The starting design was an antibody Fv that lay across the helices of a four helix bundle protein from Imperialibacter, with loops from both chains touching it. The structures and outcomes described here came from a structural model, so they are plausible predictions that no experiment has checked.

Target: MKHNFEKLNIWQEAVDLAVEVCLEVDNSRNFALKDQLTRSSISVPSNIAEGCERQTPKEFSRFLNISGGSAGEVRTQLIIAKRINQIDESKADSLVDRYRKLSSQIYAFKKKLEV

Starting Fv: VH: EVQLVESGGGLIQPGGSLRLSCVVSGFTRFYRAMSWIRQAPGKGLEWVSVITAEGETDYADSVKGRFTISRDSSQNTLYLQMNSLRAEDTAVYYCARMGFTDPAWGQGTLVTVSS VL: DIQMTQSPSPLSASVGDRVTITCQASQDIGNLLNWYQQKPGKAPKLLIHDATPLEAGVPSRFSGSGSGTDFTFTISSLQPEDIATYYCQQNFIVEATFGGGTKVEIK

Co-folded model of the target and the binder:
Amino acid sequence: MKHNFEKLNIWQEAVDLAVEVCLEVDNSRNFALKDQLTRSSISVPSNIAEGCERQTPKEFSRFLNISGGSAGEVRTQLIIAKRINQIDESKADSLVDRYRKLSSQIYAFKKKLEV
Amino acid sequence: EVQLVESGGGLIQPGGSLRLSCVVSGFTRFYRAMSWIRQAPGKGLEWVSVITAEGETDYADSVKGRFTISRDSSQNTLYLQMNSLRAEDTAVYYCARMGFTDPAWGQGTLVTVSS
Amino acid sequence: DIQMTQSPSPLSASVGDRVTITCQASQDIGNLLNWYQQKPGKAPKLLIHDATPLEAGVPSRFSGSGSGTDFTFTISSLQPEDIATYYCQQNFIVEATFGGGTKVEIK
Repeated sequence: MKHNFEKLNIWQEAVDLAVEVCLEVDNSRNFALKDQLTRSSISVPSNIAEGCERQTPKEFSRFLNISGGSAGEVRTQLIIAKRINQIDESKADSLVDRYRKLSSQIYAFKKKLEV
Repeated sequence: EVQLVESGGGLIQPGGSLRLSCVVSGFTRFYRAMSWIRQAPGKGLEWVSVITAEGETDYADSVKGRFTISRDSSQNTLYLQMNSLRAEDTAVYYCARMGFTDPAWGQGTLVTVSS
Repeated sequence: DIQMTQSPSPLSASVGDRVTITCQASQDIGNLLNWYQQKPGKAPKLLIHDATPLEAGVPSRFSGSGSGTDFTFTISSLQPEDIATYYCQQNFIVEATFGGGTKVEIK
């Protein structure tokens, strides 16, 4: 199997989550929060894709580490958005849970790339 | 709650064609990878085909060239066009949303290929 | 494609027995392995995702372990309602390949 980031379930989930976050905040008048959530959520799948295109497992692992960090940022920003009533509480809780699981999957994938 | 309902199964002669449909209902976004999985009587689960959110498709070797997966996002419907059917294609066919923490399965539709 | 090899198949055990099912992936899939239970006439039900965490409502007698290529599913004390076929399924790539299944019966 050739390395193709589009075949990876972690990339598929990361893209799906980024789309949901961007759509959820599309109409927000809190421009700073919207900008941060949009940027951080897009960073998660972007770094998976970039790492996958690198030549070595060590480089891939480094980009997966960055991707995991961005997922943590999104989780934090979603919790803030919930507490200031910018996102429905049930939706925010669901997204936070999915990002937590995605972070665990990214970490496990990163570990398989390391010696 | 997401529900998947398959239809289009039935009795068909070898060499015939059938098109299976899977209607997705509930409050879900149709941006995720969707799969067809089949189970011959008394046998295990066999992955048949996948269509990704980007529209990329892949097939098990046993059906490649004979089956075509497609989707109509405006009607939230997944299809499996099955041509040149063989006796070994006899199975319950499930549509499924795989690759995430909360997979969803239909109840299945039976396809019987017999003279 | 990632091939999943599951054993044993089938398995007979007594109520109260510890049941162990193994699954081997043809390549390293990290922890991205799911365990399903399927009862006759029903769609498969997810019990364990990502090798270890239990789905909500799944009894604690079920457990999973492993990473990389080798995974284990355990029922600590088999109950009559656990009669089913169990499948591992790799979740690493979009082609959702399954193990061959292990039919668990009460002897």

Numbering runs sequentially along each chain, and residues without a chain label belong to the target. Light-chain CDR3 made backbone hydrogen bonds with Lys7 and Asn9, while the other light-chain loops covered the helix face from Gln105 to Lys112. The heavy chain sat mainly over Trp11 to Leu23.

The first candidate combined heavy-chain D58Q with light-chain G30Y. The aspartate had formed a salt bridge with Lys7, and the glycine had only grazed Lys112. The pair was predicted to weaken binding. The tyrosine lay against Phe109 and Lys112, but two light-chain neighbours lost their packing on Lys112, and the glutamine hardly reached Lys7. The new packing probably could not repay those losses.

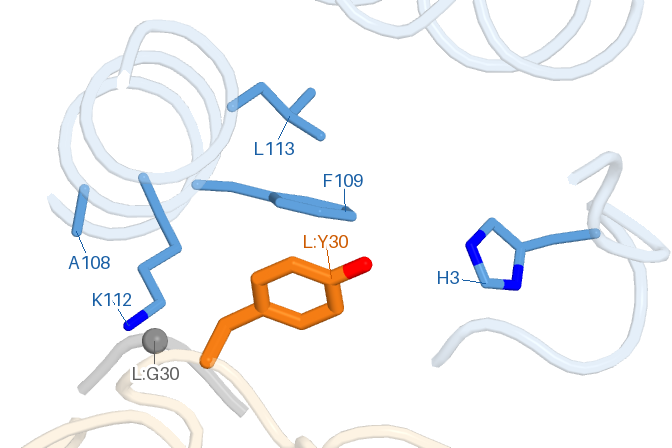
Light-chain G30Y beside Phe109 and Lys112, with the old side chain gray, the new one orange and target residues blue. In every panel, a dashed line is a polar contact in that particular model; the discussion ignores those that don't recur across predictions.

Next came light-chain N31V and F92S. The asparagine had rested on Ala108, and the phenylalanine on Leu8, Phe109 and Lys112. The modelled interaction got much weaker. Valine still touched Ala108, and serine kept the backbone hydrogen bond to Asn9, but all the ring's packing disappeared. Uncovering that largely hydrophobic patch was the likelier cause, though the changes were not separated.

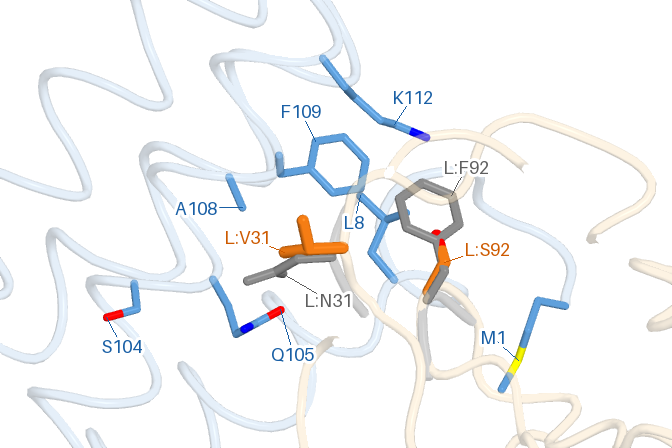
Light-chain F92S and N31V with Leu8, Ala108, Phe109 and Lys112.

Heavy-chain F100Y altered a ring lying on Gln12 and Glu13, while light-chain L32H replaced a leucine touching Gln105. This candidate was predicted to bind worse. The tyrosine shifted to Asn9, Ile10 and Gln105, and the histidine stayed on Gln105. Both brought polar groups into the middle of the interface, where shedding water may have cost more than it returned.

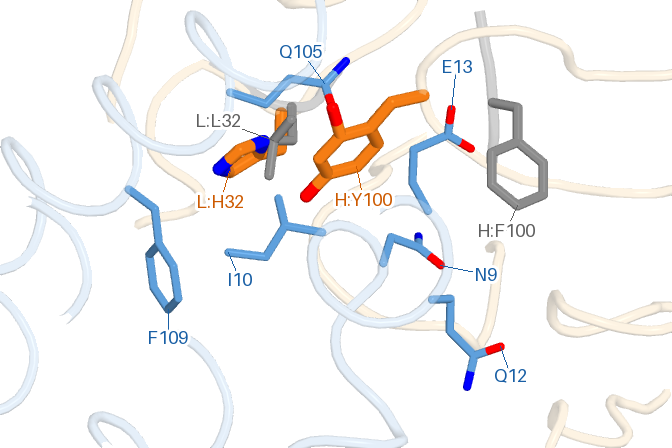
Heavy-chain F100Y and light-chain L32H among Asn9, Ile10, Glu13 and Gln105.

Heavy-chain A33P changed a CDR1 alanine that had no consistent contact with the target. It brought a predicted gain, and this candidate became the parent for further changes. The proline packed against Gln12. Its ring also restricts the backbone, so it may have steadied the loop as well as filling a small gap.

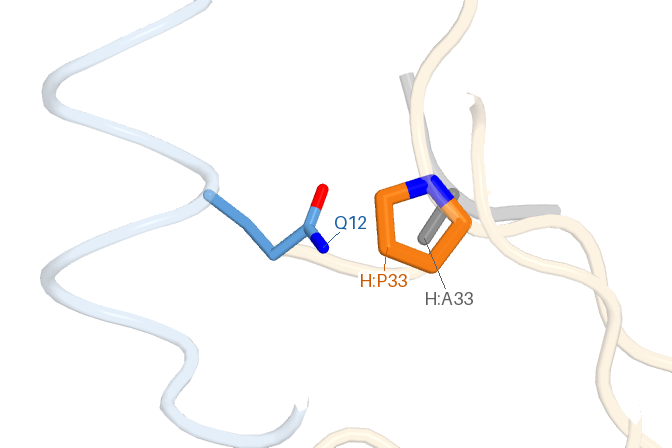
Heavy-chain A33P next to Gln12.

On that parent, light-chain D28G removed a side chain lying against Lys112, and light-chain N91D put a charge on a hydrogen-bond partner of Asn9. The result was a large predicted loss. Glycine scarcely reached Lys112, while the new aspartate kept the bonds to Asn9. Burying a carboxylate without a countercharge could have been costly, as could loosening light-chain CDR1 and taking an acid away from the lysine.

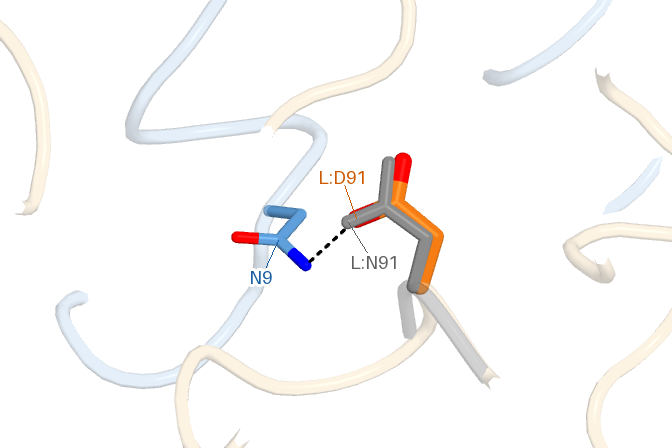
Light-chain N91D facing Asn9.

Another candidate paired heavy-chain T52L, at a threonine that just brushed Gln12, with light-chain H49L, at a framework histidine resting on Lys101. Predicted binding stayed about the same, and the parent was kept. The light-chain leucine preserved the Lys101 contact. The heavy-chain leucine reached Glu6, but heavy-chain Glu54 lost contacts with Glu6, Trp11 and Gln12, which suggested an even trade.

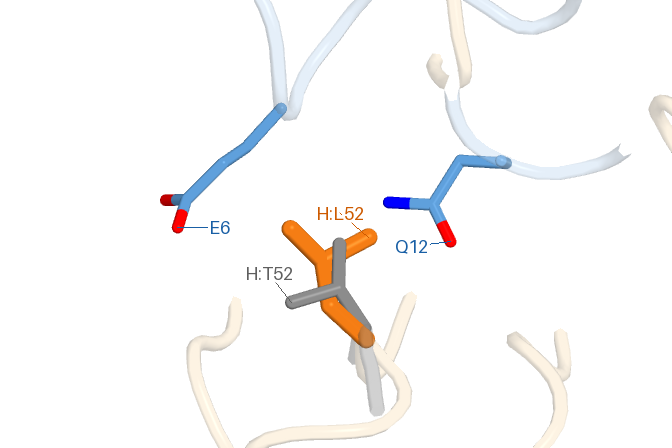
Heavy-chain T52L near Glu6 and Gln12.

Light-chain G30A and V94I each added a single carbon. The glycine had skimmed Ala108 and Lys112, and the valine had held Lys7 through packing and a backbone hydrogen bond. The modelled interaction got stronger, and both changes were carried forward. Alanine now packed on Ala108 and Lys112, while isoleucine kept the valine's contacts. A snugger fit was the likely reason, though either change could have supplied it.

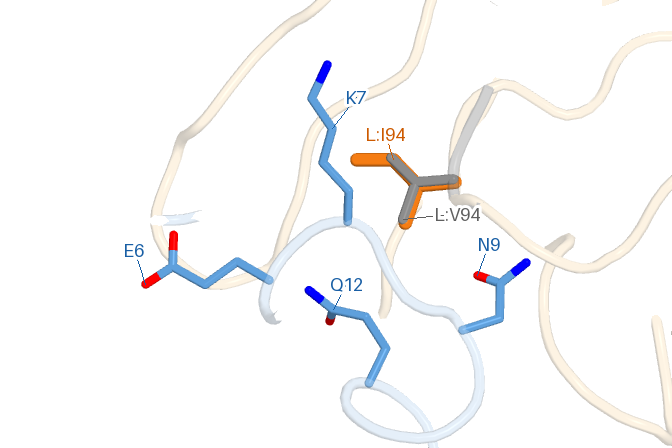
Light-chain V94I with Glu6, Lys7, Asn9 and Gln12.

Heavy-chain D102E lengthened a CDR3 acid that had no lasting contact with the target. It was expected neither to help nor to hurt, and was not retained. The glutamate found no steady partner either. Nearby contacts shuffled, but keeping the same charge outside the contact surface apparently mattered little.

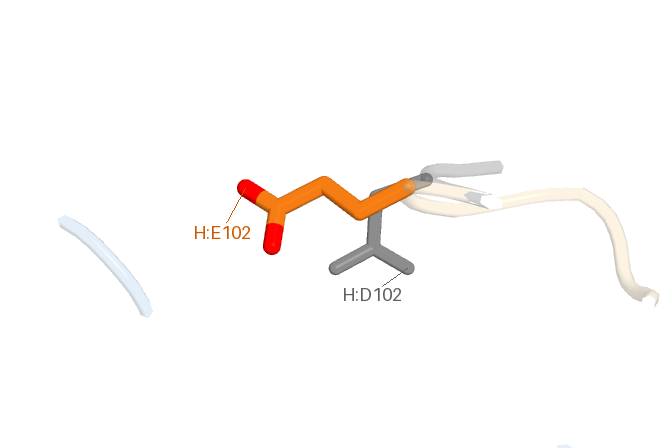
Heavy-chain D102E, with no target residue close enough to draw.

Heavy-chain R32Q replaced an arginine that packed on Asp16 and formed salt bridges with Asp16 and Glu20, while sitting near the like charge of Arg98. The modelled interaction was essentially unchanged, so the parent stood. Glutamine kept only the packing on Asp16. Relief from the repulsion may have offset the lost salt bridges, which are often worth little when exposed to water.

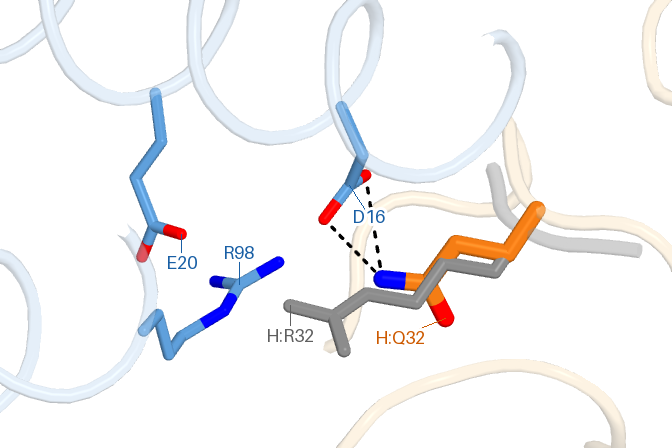
Heavy-chain R32Q beside Asp16, Glu20 and Arg98.

Heavy-chain R32E then reversed that same arginine's charge, together with light-chain H49E at the histidine on Lys101. These changes were expected to hurt. The heavy-chain glutamate sat near the negative Asp16 with neither packing nor salt bridges, and the light-chain glutamate made only glancing contact with Lys101. Since neutral glutamine had been tolerated, repulsion seemed a better explanation than the missing bridges alone, and the lost Lys101 packing may have added to it.

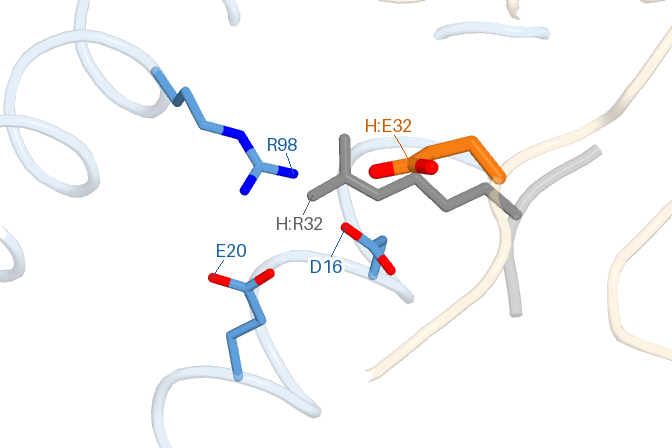
Heavy-chain R32E with Asp16, Glu20 and Arg98.

Heavy-chain F100I was tried with light-chain L32F. In this parent the heavy-chain phenylalanine lay on Glu13 and Asp16, and the leucine on Gln105. The pair was predicted to strengthen binding and gave the new parent. Isoleucine fitted against Asn9, Ile10, Glu13 and Gln105, and the new light-chain ring against Ile10, Gln105 and Phe109. The earlier tyrosine and histidine pair had also reached Ile10, yet fared worse, so covering this patch with nonpolar side chains probably mattered. Neither change was tested alone.

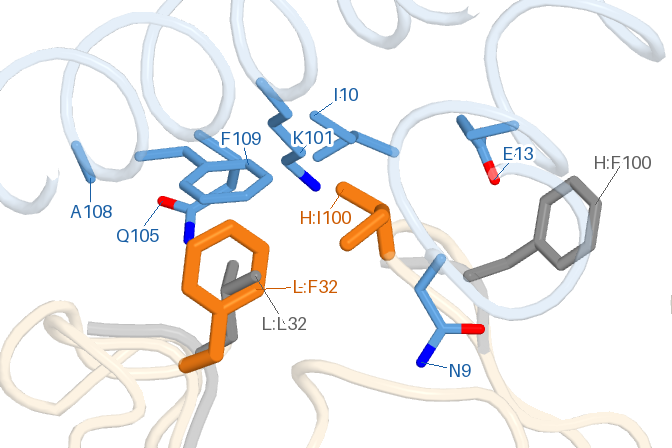
Heavy-chain F100I and light-chain L32F around Ile10, Glu13, Gln105 and Phe109.

Heavy-chain R32N and P33I changed adjacent residues. The arginine now paired with Glu13 and lay on Asp16, while the proline touched Gln12. The modelled interaction got weaker. Yet asparagine hydrogen-bonded to Gln12 and stayed on Asp16, isoleucine packed on Gln12, and heavy-chain Phe30 gained Val19 and Leu23. The contacts did not readily explain the result, although losing the proline's rigidity or the Glu13 salt bridge might have contributed.

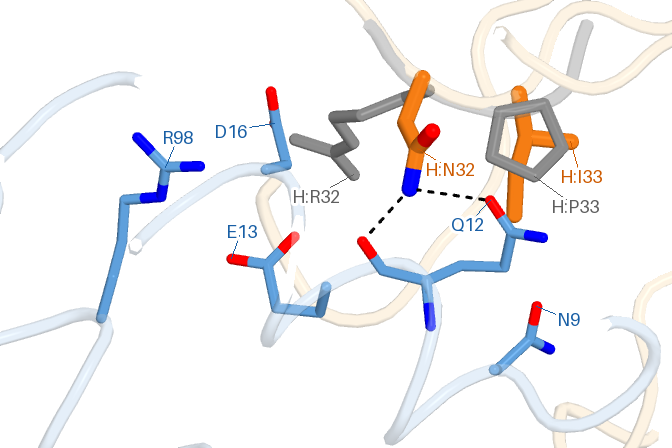
Heavy-chain R32N and P33I near Gln12, Glu13 and Asp16.

Heavy-chain G99Y put a large ring on a CDR3 glycine that had only brushed Asn9. This gave a predicted loss. The tyrosine packed on Glu13 and Asp16, but heavy-chain Arg32 switched its salt bridging from Glu13 to Asp16 and Glu20, and heavy-chain Thr101 lost its hydrogen bond to Arg98. The ring may have crowded that polar network, or the loop may have needed glycine's backbone freedom.

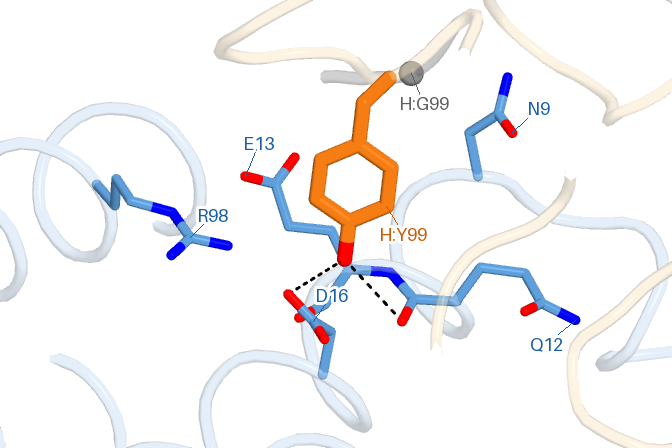
Heavy-chain G99Y among Asn9, Glu13, Asp16 and Arg98.

Heavy-chain D58E extended the acid paired with Lys7, and light-chain D50Y replaced an aspartate that packed on and hydrogen-bonded to Gln105. The candidate was predicted to bind worse. Glutamate kept the salt bridge and added packing on Lys7, whereas tyrosine touched Gln105 without the hydrogen bond. That missing bond was the more obvious suspect, though the pairing left it unproven.

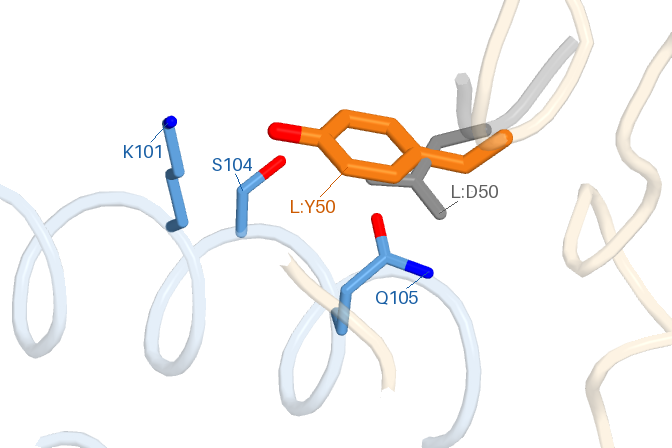
Light-chain D50Y beside Lys101, Ser104 and Gln105.

Heavy-chain T52N came with light-chain N31F. By now the threonine was packed on Gln12, and the light-chain asparagine was hydrogen-bonded to Gln105. Together the changes were predicted to weaken binding greatly. The new asparagine hardly met Gln12, and the phenylalanine lay on Ala108 with no bond to Gln105. Heavy-chain Glu54 also came off Trp11, and light-chain Asp28 off Lys112, suggesting a poorer fit on both sides of the site.

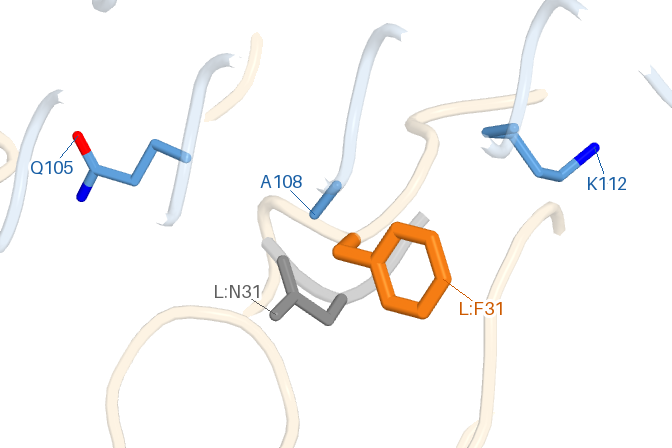
Light-chain N31F with Gln105, Ala108 and Lys112.

The best design therefore carried heavy-chain A33P and F100I with light-chain G30A, L32F and V94I. It was predicted to bind far better than the starting Fv, and its interface was modelled with confidence.

Final Fv: VH: EVQLVESGGGLIQPGGSLRLSCVVSGFTRFYRPMSWIRQAPGKGLEWVSVITAEGETDYADSVKGRFTISRDSSQNTLYLQMNSLRAEDTAVYYCARMGITDPAWGQGTLVTVSS VL: DIQMTQSPSPLSASVGDRVTITCQASQDIANFLNWYQQKPGKAPKLLIHDATPLEAGVPSRFSGSGSGTDFTFTISSLQPEDIATYYCQQNFIIEATFGGGTKVEIK

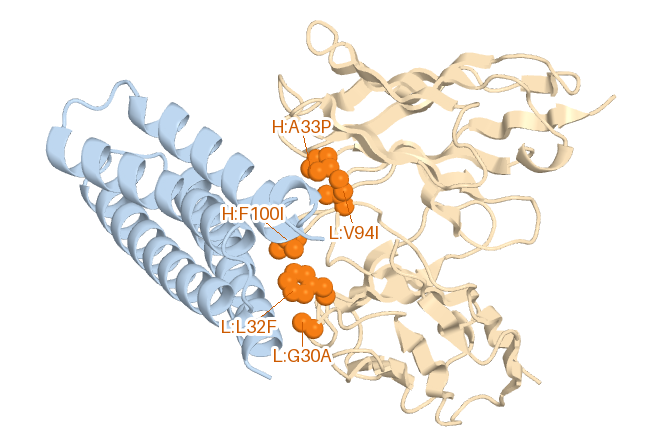
The final complex, with the target pale blue, the Fv pale orange and side chains that differ from the start as orange spheres.

Taken together, the predictions favored a nonpolar centre, with heavy-chain Ile100 and light-chain Phe32 over Ile10 and Gln105, and an aromatic ring at light-chain 92 over Leu8 and Phe109. Around it they favored keeping compact polar partners: light-chain Asn31 and Asp50 for Gln105, neutral light-chain Asn91 for Asn9, and an acid at heavy-chain 58 for Lys7, alongside the backbone bonds from light-chain CDR3. Modest additions suited the margins, namely heavy-chain Pro33 on Gln12, and light-chain Ala30 and Ile94, tested together, on Lys112 and Lys7. Heavy-chain 32 accepted arginine or glutamine. What the predictions disfavored, mostly on the evidence of paired changes, was an acid beside Asp16, polar replacements in the centre, and bulky rings in place of glycines or of the side chains hydrogen-bonded to Gln105.